Designing a minibinder against a Lactobacillaceae acetyl-CoA carboxylase

How can one small protein complement a surface that is both oily and charged? This site on acetyl-CoA carboxylase from Lactobacillaceae presents strands rich in hydrophobic side chains, bordered by loops carrying acids and bases. A binder has to displace water from the former without leaving the latter short of partners.

Target sequence: MNKDVKIIVSRIKLLFKRMNKTRYWLSVINDPIDQQFNFFFFSEHQGKRTRSVPLHSIKTYQLSYLEECISELKIESALSIEYLGFYQQRWPGSQYLIQKKRDKYE

Starting binder sequence: DEDIKGYKAYAYLELKKEDGKTVVLGFFSVTTPDGKIYNFHVYLDVKKPENIKLLVASQDDDSDGWKYEKDVDDEEVKKAVKAVKKKVNKFLAQ

Backbone model:
């Protein structure tokens, strides 16, 4: 398992708790300023504000590397993945759009 | 900068046209050296960068909700705000 994926998976396992009325998901953010991909763990318990925890930043700033990491991550985690900052970009291998619509944090 | 050393800011920032003006919208999650997490919402008119609006909430504190950063008298939060503003300034400079 890739070193970046190992860190992400291990930190998800520390944070994930099966709680009633709580939704969990991941966000992967394209950060062209620092040339990295930022991974966040989001949780939302009903009636409370959404919370985010930074997991890891992938410093290898290549979409092909990210695509490989995401494929490995999906084997280990069933959490939904939200992509931000990839609008109109495609995965180099699969050619699917990375981000299906323009998401906003609000 | 030594004042924000060990403060890691993870961000999403975008430009958006809103009512004839260009604004920066975003969120941040800032981890402090001792592992505390503060979340921010960012709003900024690019023509008036001094009027940046930052709402902050502690990861662990549901009861306080979102507060404007200027209303929070906490040195750890002030350092987190510094880390956020540094990243916003980099975004504006590109």
């Amino acid at each position: 398992m890739n070193k970046d994926v190992k860190i992400i998976v291990s930190r998800i396992k520390l944070l994930f708790k099966r709680m009633n009325k709580t939704r969990y998901w991941l966000s992967v953010i394209n950060d062209p300023i620092d040339q990295q991909f930022n991974f966040f763990f989001f949780s939302e318990h009903q009636g409370k504000r959404t919370r985010s925890v930074p997991l890891h930043s992938i410093k290898t700033y290549q979409l092909s590397y990210l695509e490989e990491c995401i494929s490995e991550l999906k084997i280990e985690s069933a959490l939904s993945i939200e992509y931000l900052g990839f609008y109109q970009q495609r995965w180099p291998g699969s050619q699917y759009l990375i981000q299906k619509k323009r998401d906003k944090y609000e | 900068d030594e004042d924000i050393k060990g403060y890691k800011a993870y961000a999403y920032l975008e430009l958006k046209k809103e009512d004839g003006k260009t604004v920066v919208l975003g969120f941040f999650s800032v981890t402090t050296p001792d592992g505390k997490i503060y979340n921010f919402h960012v709003y900024l008119d690019v023509k008036k960068p001094e009027n940046i609006k930052l709402l902050v909430a502690s990861q662990d504190d549901d009861s306080d909700g979102w507060k404007y950063e200027k209303d929070v008298d906490d040195e750890e939060v002030k350092k987190a705000v510094k880390a956020v503003k540094k990243k916003v300034n980099k975004f504006l400079a590109q």

The starting binder, which meets the target with four strands, a loop and a helix, is the first working design. Each mutant is made from the working design and compared with it. All structures and outcomes here are computed rather than measured, and real binding may differ.

1. Problem: Binder loop residue D60 has no steady contact with the target. What does D60Y do? Solution: Predicted binding is greatly reduced, and the mutant cannot be placed reliably on the target. Direct contacts do not explain this, though aspartate may help shape the loop.

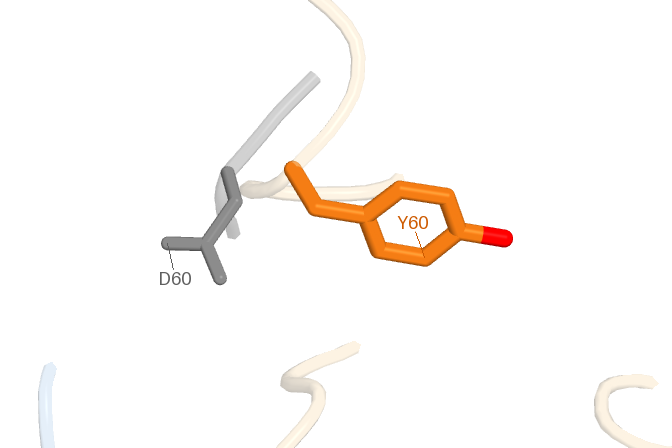
D60Y, with the old side chain gray and the new one orange; target residues, blue in close-ups, are too distant to appear here. Each close-up shows one of several predicted models, with close polar atoms joined by dashes; the description keeps to bonds found in a majority of the models.

2. Problem: K87, on the binder's helix, forms salt bridges with target D31 and D34. How does K87N fare? Solution: It brings a large predicted loss, leaving no dependable binding mode. Asparagine, short and neutral, probably cannot replace lysine beside these acids.

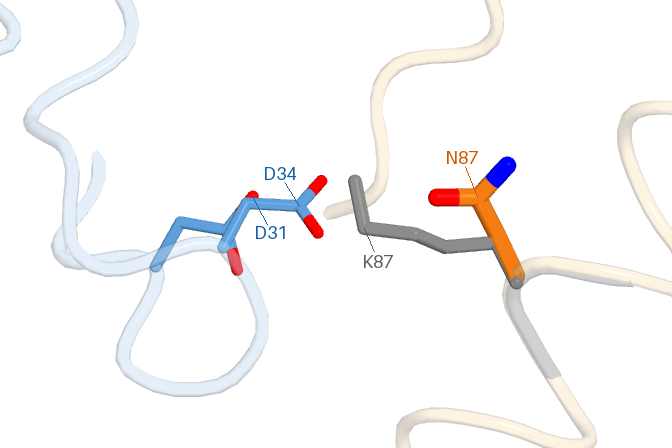
K87N laid onto the earlier pose, with target D31 and D34.

3. Problem: What follows from D62L, at a binder loop residue that forms a salt bridge with target R51? Solution: Predicted binding is weaker, and the arrangement of the complex is uncertain. Leucine may suit neither the loop's shape nor its positively charged surroundings.

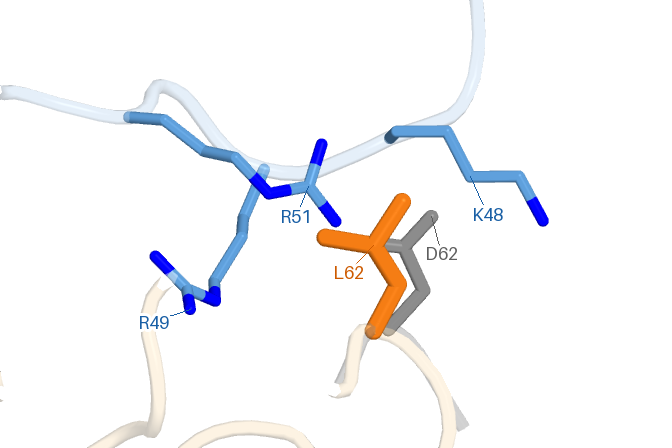
D62L laid onto the earlier pose, with target K48, R49 and R51.

4. Problem: Y12, on the binder's first strand, rests against target I29 and L84. What is the effect of Y12D? Solution: The edit is predicted to diminish binding sharply, and no convincing complex emerges. It likely strips cover from a hydrophobic patch and puts a charge there instead.

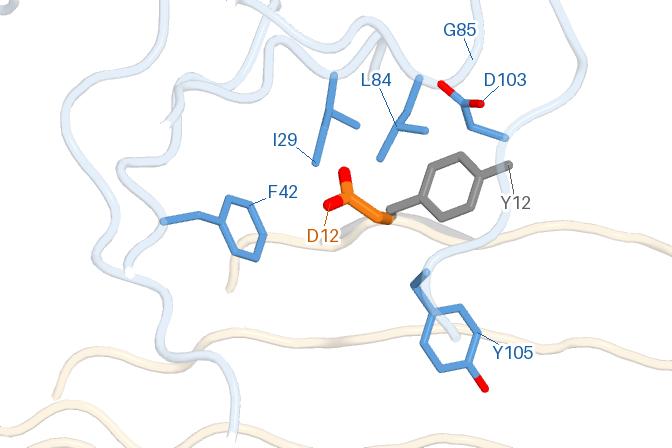
Y12D laid onto the earlier pose, among target residues including I29, F42 and L84.

5. Problem: N39, on the binder's third strand, hydrogen-bonds to target S52. How does N39H compare? Solution: It is inferior by the score, with no settled position on the target. Histidine can also form hydrogen bonds, but its ring may present them at an unsuitable distance or angle.

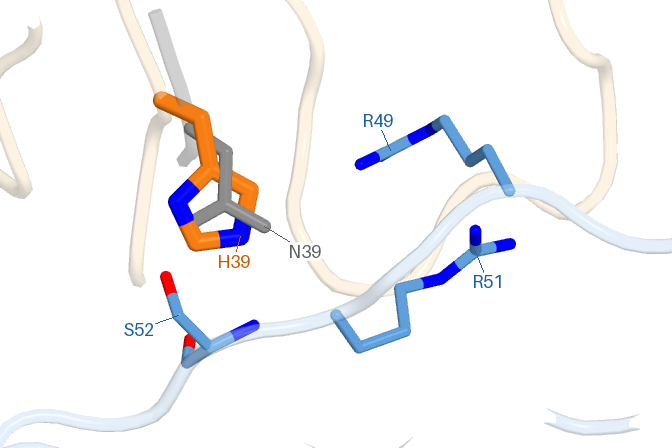
N39H with target R49, R51 and S52.

6. Problem: G26, on the binder's second strand, makes no consistent target contact. What happens with G26V? Solution: Predicted binding is much weaker, and the docking is unreliable. No lost contact accounts for this; perhaps the binder's own fold has no room for a side chain here.

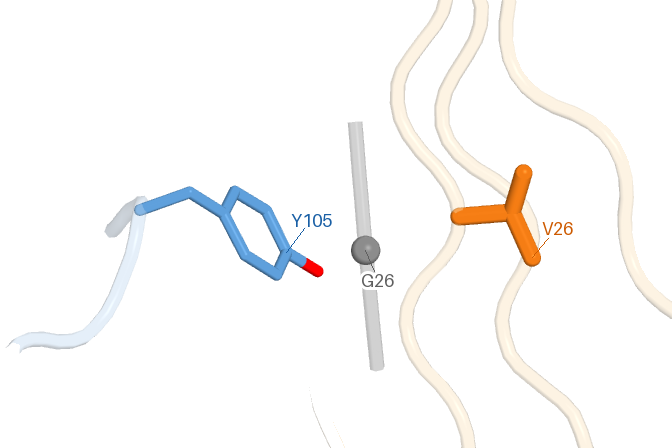
G26V laid onto the earlier pose, with target Y105.

7. Problem: On the same binder strand, S29 lies against target F40 and P54. What does S29D do? Solution: Predicted binding is greatly improved, and this mutant becomes the working design. Aspartate keeps both contacts and hydrogen-bonds to target S52. Binder A11 gains a backbone hydrogen bond to target N38, and binder N39 adds bonds to target R49 and the S52 backbone, although binder F27 leaves target L84. The richer polar network probably explains the gain.

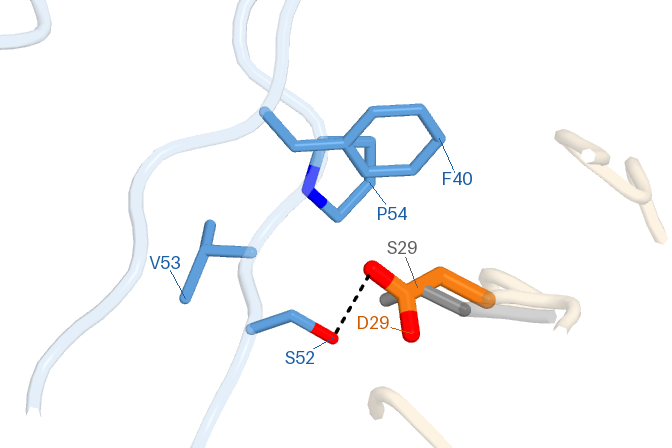
S29D with target F40, S52, V53 and P54.

8. Problem: Binder D29 now touches target F40 and P54 and bonds to S52. How does D29F fare? Solution: The predicted loss is large. The binder shifts, with the new ring against target I29, F40, F42 and L84. The bond to S52 disappears, as does that between binder A11 and target N38. Extra hydrophobic contact apparently cannot compensate for the altered alignment.

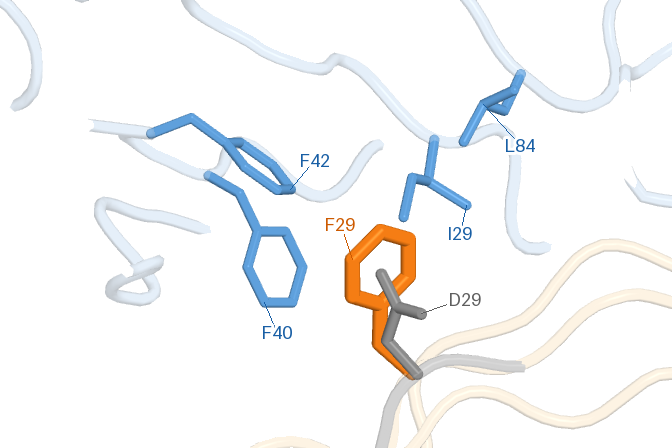
D29F, the old binder laid onto the new pose, with target I29, F40, F42 and L84.

9. Problem: Binder loop residue Q59 touches target R51 and V53, with backbone-mediated hydrogen bonds to R51 and S52. What about Q59W? Solution: It is far inferior by the score and yields no trustworthy complex. Tryptophan may be too bulky for this closely bonded stretch.

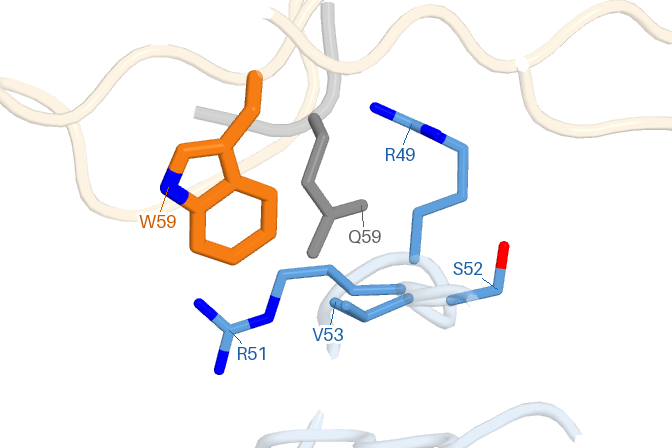
Q59W with target R49, R51, S52 and V53.

10. Problem: L25, on the binder's second strand, leans on target Y105. What does L25A change? Solution: Predicted binding is sharply reduced, and the binder's placement becomes doubtful. A lone methyl group is probably too short to reach the tyrosine ring.

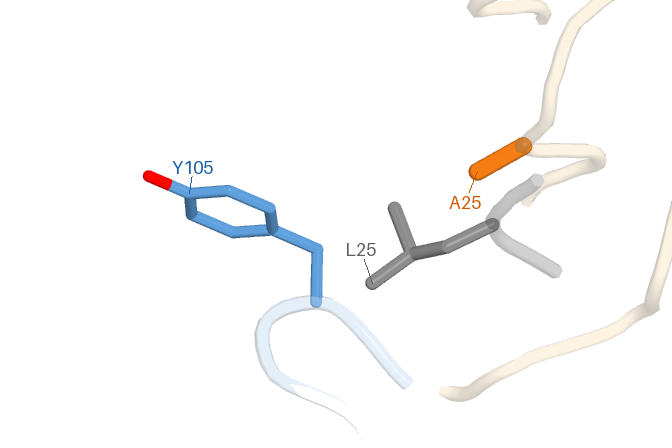
L25A with target Y105.

11. Problem: S58, on the binder's fourth strand, makes a backbone hydrogen bond to target R49. What follows from S58P? Solution: The edit is predicted to boost binding greatly, and it joins S29D in the working design. The backbone bond survives, presumably through the carbonyl, since proline has no amide hydrogen. Binder E14 gains a hydrogen bond to the backbone of target K104, while binder Y12 loses contact with target D103. Proline may hold the backbone in a shape suited to binding.

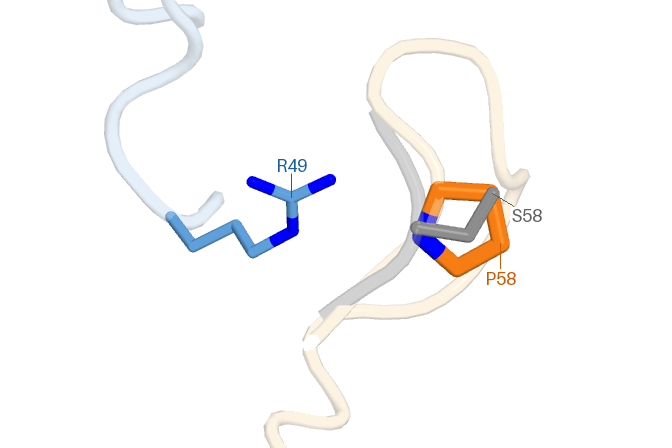
S58P with target R49.

12. Problem: Next door, binder A57 sits against target R49. How does A57I compare? Solution: Predicted binding is much weaker. Isoleucine still touches R49, but binder D61 loses its salt bridge to that arginine, and binder Q59 loses its backbone bond to target R51 and its contact with V53. The branched side chain seems to wedge the loop away.

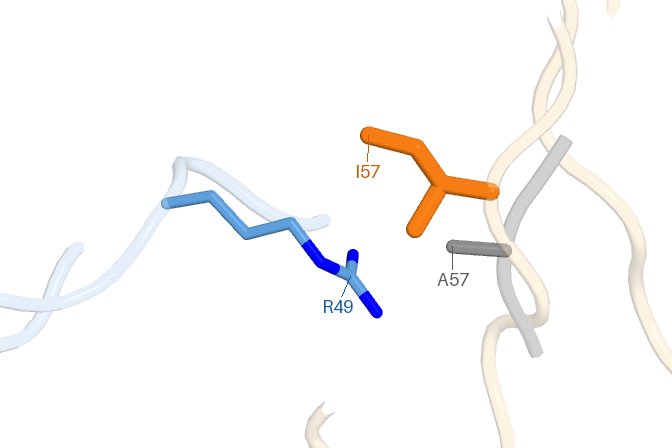
A57I with target R49.

13. Problem: Binder G26 now just grazes target Y105. What is the effect of G26F? Solution: A large predicted loss results. Phenylalanine meets target I33, binder Y12 picks up target F40, and binder Y12 and E14 both leave target Y105. As with valine, added bulk may distort this part of the binder.

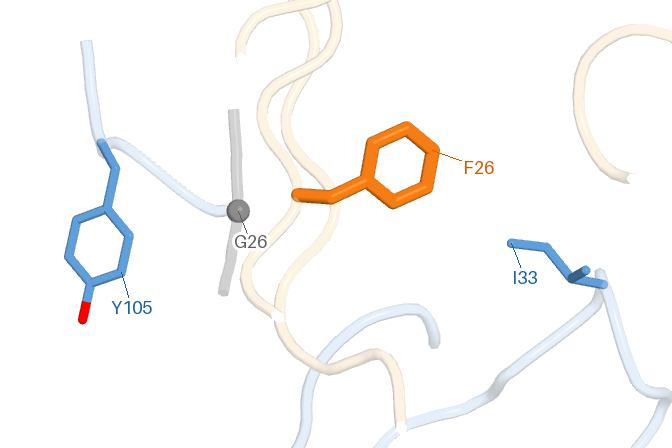
G26F with target I33 and Y105.

14. Problem: Binder N39 now hydrogen-bonds to target R49 and to both the side chain and backbone of S52. What does N39L do? Solution: It is predicted to diminish binding greatly. Leucine only brushes target residues 49 to 52, and the salt bridge from binder D61 to target R49 is lost, though new contacts form with target D103 and E106. Taken with N39H, this suggests that the amide's particular bonding geometry matters.

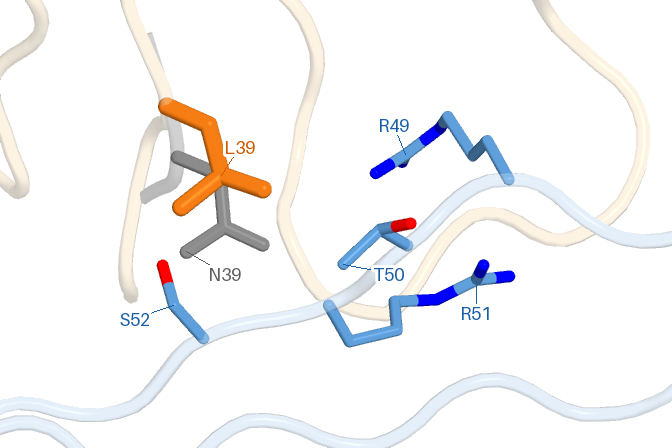
N39L with target R49, T50, R51 and S52.

15. Problem: Binder D62 now makes only glancing contact with target K48 and R51. How does D62G fare? Solution: Predicted binding is reduced. Glycine skims the same residues, while binder E14 and K16 lose contacts around target K104 and Y105. Local contacts offer little explanation, but since leucine also loses here, aspartate may support the loop's conformation.

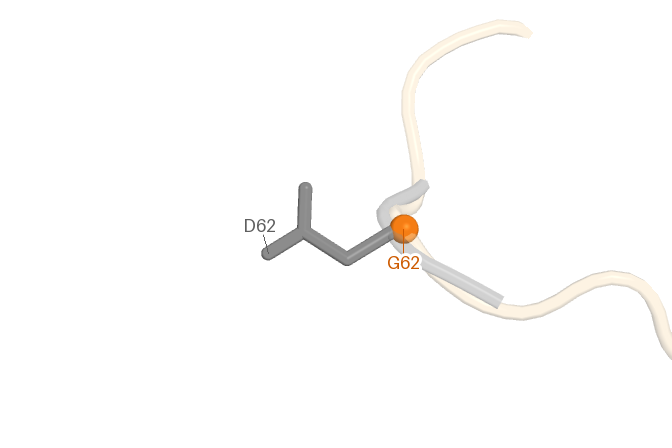
D62G, with no target residue near enough to be drawn.

16. Problem: Y10, on the binder's first strand, lies against target F40 and P54. What happens with Y10V? Solution: Predicted binding is stronger, and the edit enters the working design. Valine nestles against target N38 and F40, although binder I37 loses target V53 and binder K87 loses its bridge to target D31. A compact side chain may simply fit this spot more easily.

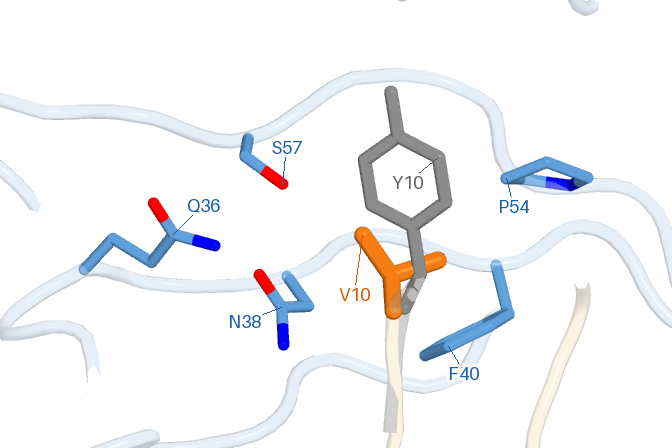
Y10V among target residues including N38, F40 and P54.

17. Problem: Binder loop residue D61 forms salt bridges with target R49 and R51, plus a backbone bond to R51. What about D61W? Solution: The result is a predicted loss. Tryptophan lies against target H45 and R51, and binder I37 regains target V53, but this packing probably cannot repay the missing charge pairs.

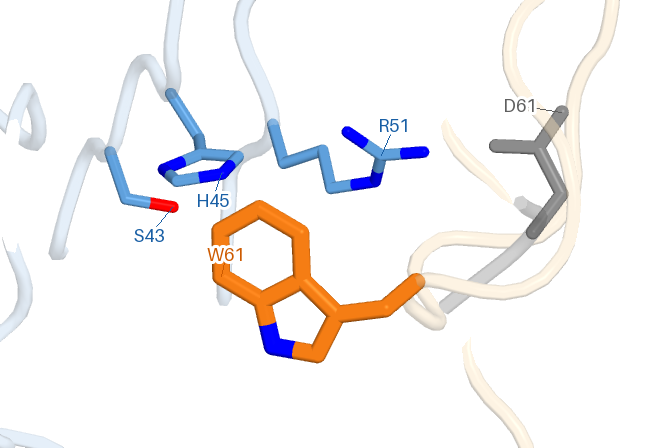
D61W, the old binder laid onto the new pose, with target S43, H45 and R51.

18. Problem: Binder K87 now pairs with target D34. What follows from K87E? Solution: Predicted binding is greatly reduced, with no credible docked arrangement. Glutamate likely repels the aspartate, and the loss with neutral asparagine also points to a need for positive charge.

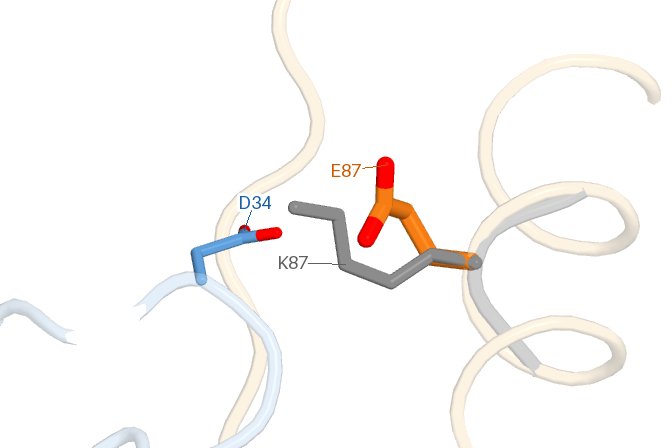
K87E laid onto the earlier pose, with target D34.

19. Problem: Binder V10 contacts target N38 and F40. How does V10P compare? Solution: Predicted binding is essentially unchanged, so the working design keeps valine. Proline touches the same two residues, binder D61 moves its backbone bond from target R51 to R49, and binder Q94 reaches target I33. Either compact nonpolar residue appears to serve.

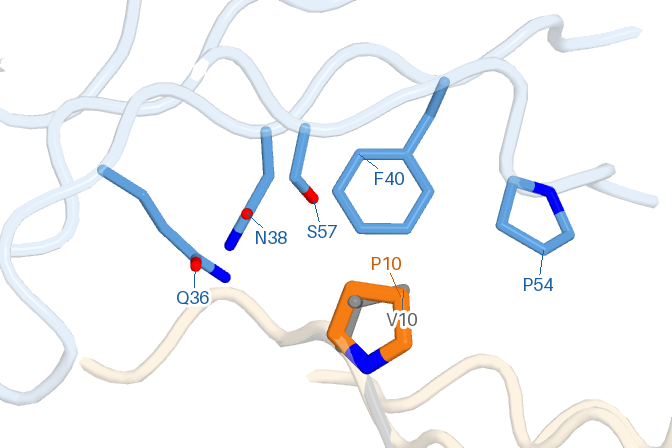
V10P among target residues including N38, F40 and P54.

The best design overall is Y10V+S29D+S58P, whose predicted binding is much stronger than that of the start and whose interface is modelled with confidence.

Final sequence: DEDIKGYKAVAYLELKKEDGKTVVLGFFDVTTPDGKIYNFHVYLDVKKPENIKLLVAPQDDDSDGWKYEKDVDDEEVKKAVKAVKKKVNKFLAQ

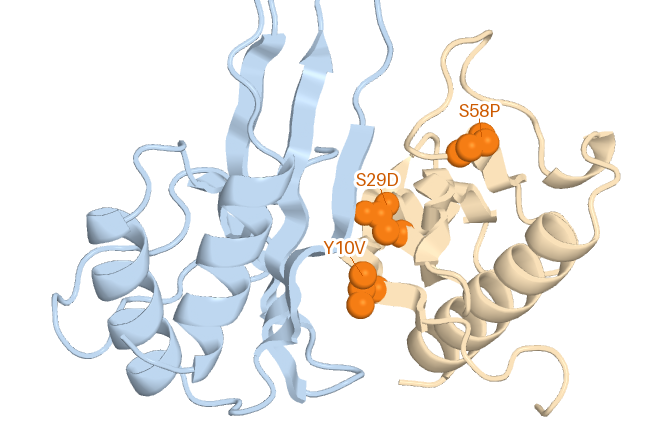
The final complex, target pale blue and binder pale orange, with the side chains of Y10V+S29D+S58P as orange spheres.

What does this target want from a binder? Along target residues 49 to 52, the predictions favor a close polar fit: binder D29 and N39 for hydrogen bonds to S52, binder Q59 for backbone bonds, and binder D61 to pair with the two arginines. Nearby on the binder, they favor a small residue at 57, proline at 58, and aspartates at 60 and 62.

Over the hydrophobic surface, they favor a compact nonpolar residue at binder position 10 against target F40, and larger side chains, binder Y12 and L25, to cover target I29, L84 and Y105. Binder position 87 does best with a positive charge facing target D34. The binder changes to avoid, by these predictions, are added bulk at 26, 57 or 59, phenylalanine at 29, an acid at 12 or 87, and replacement of N39 or the loop aspartates at 60 to 62.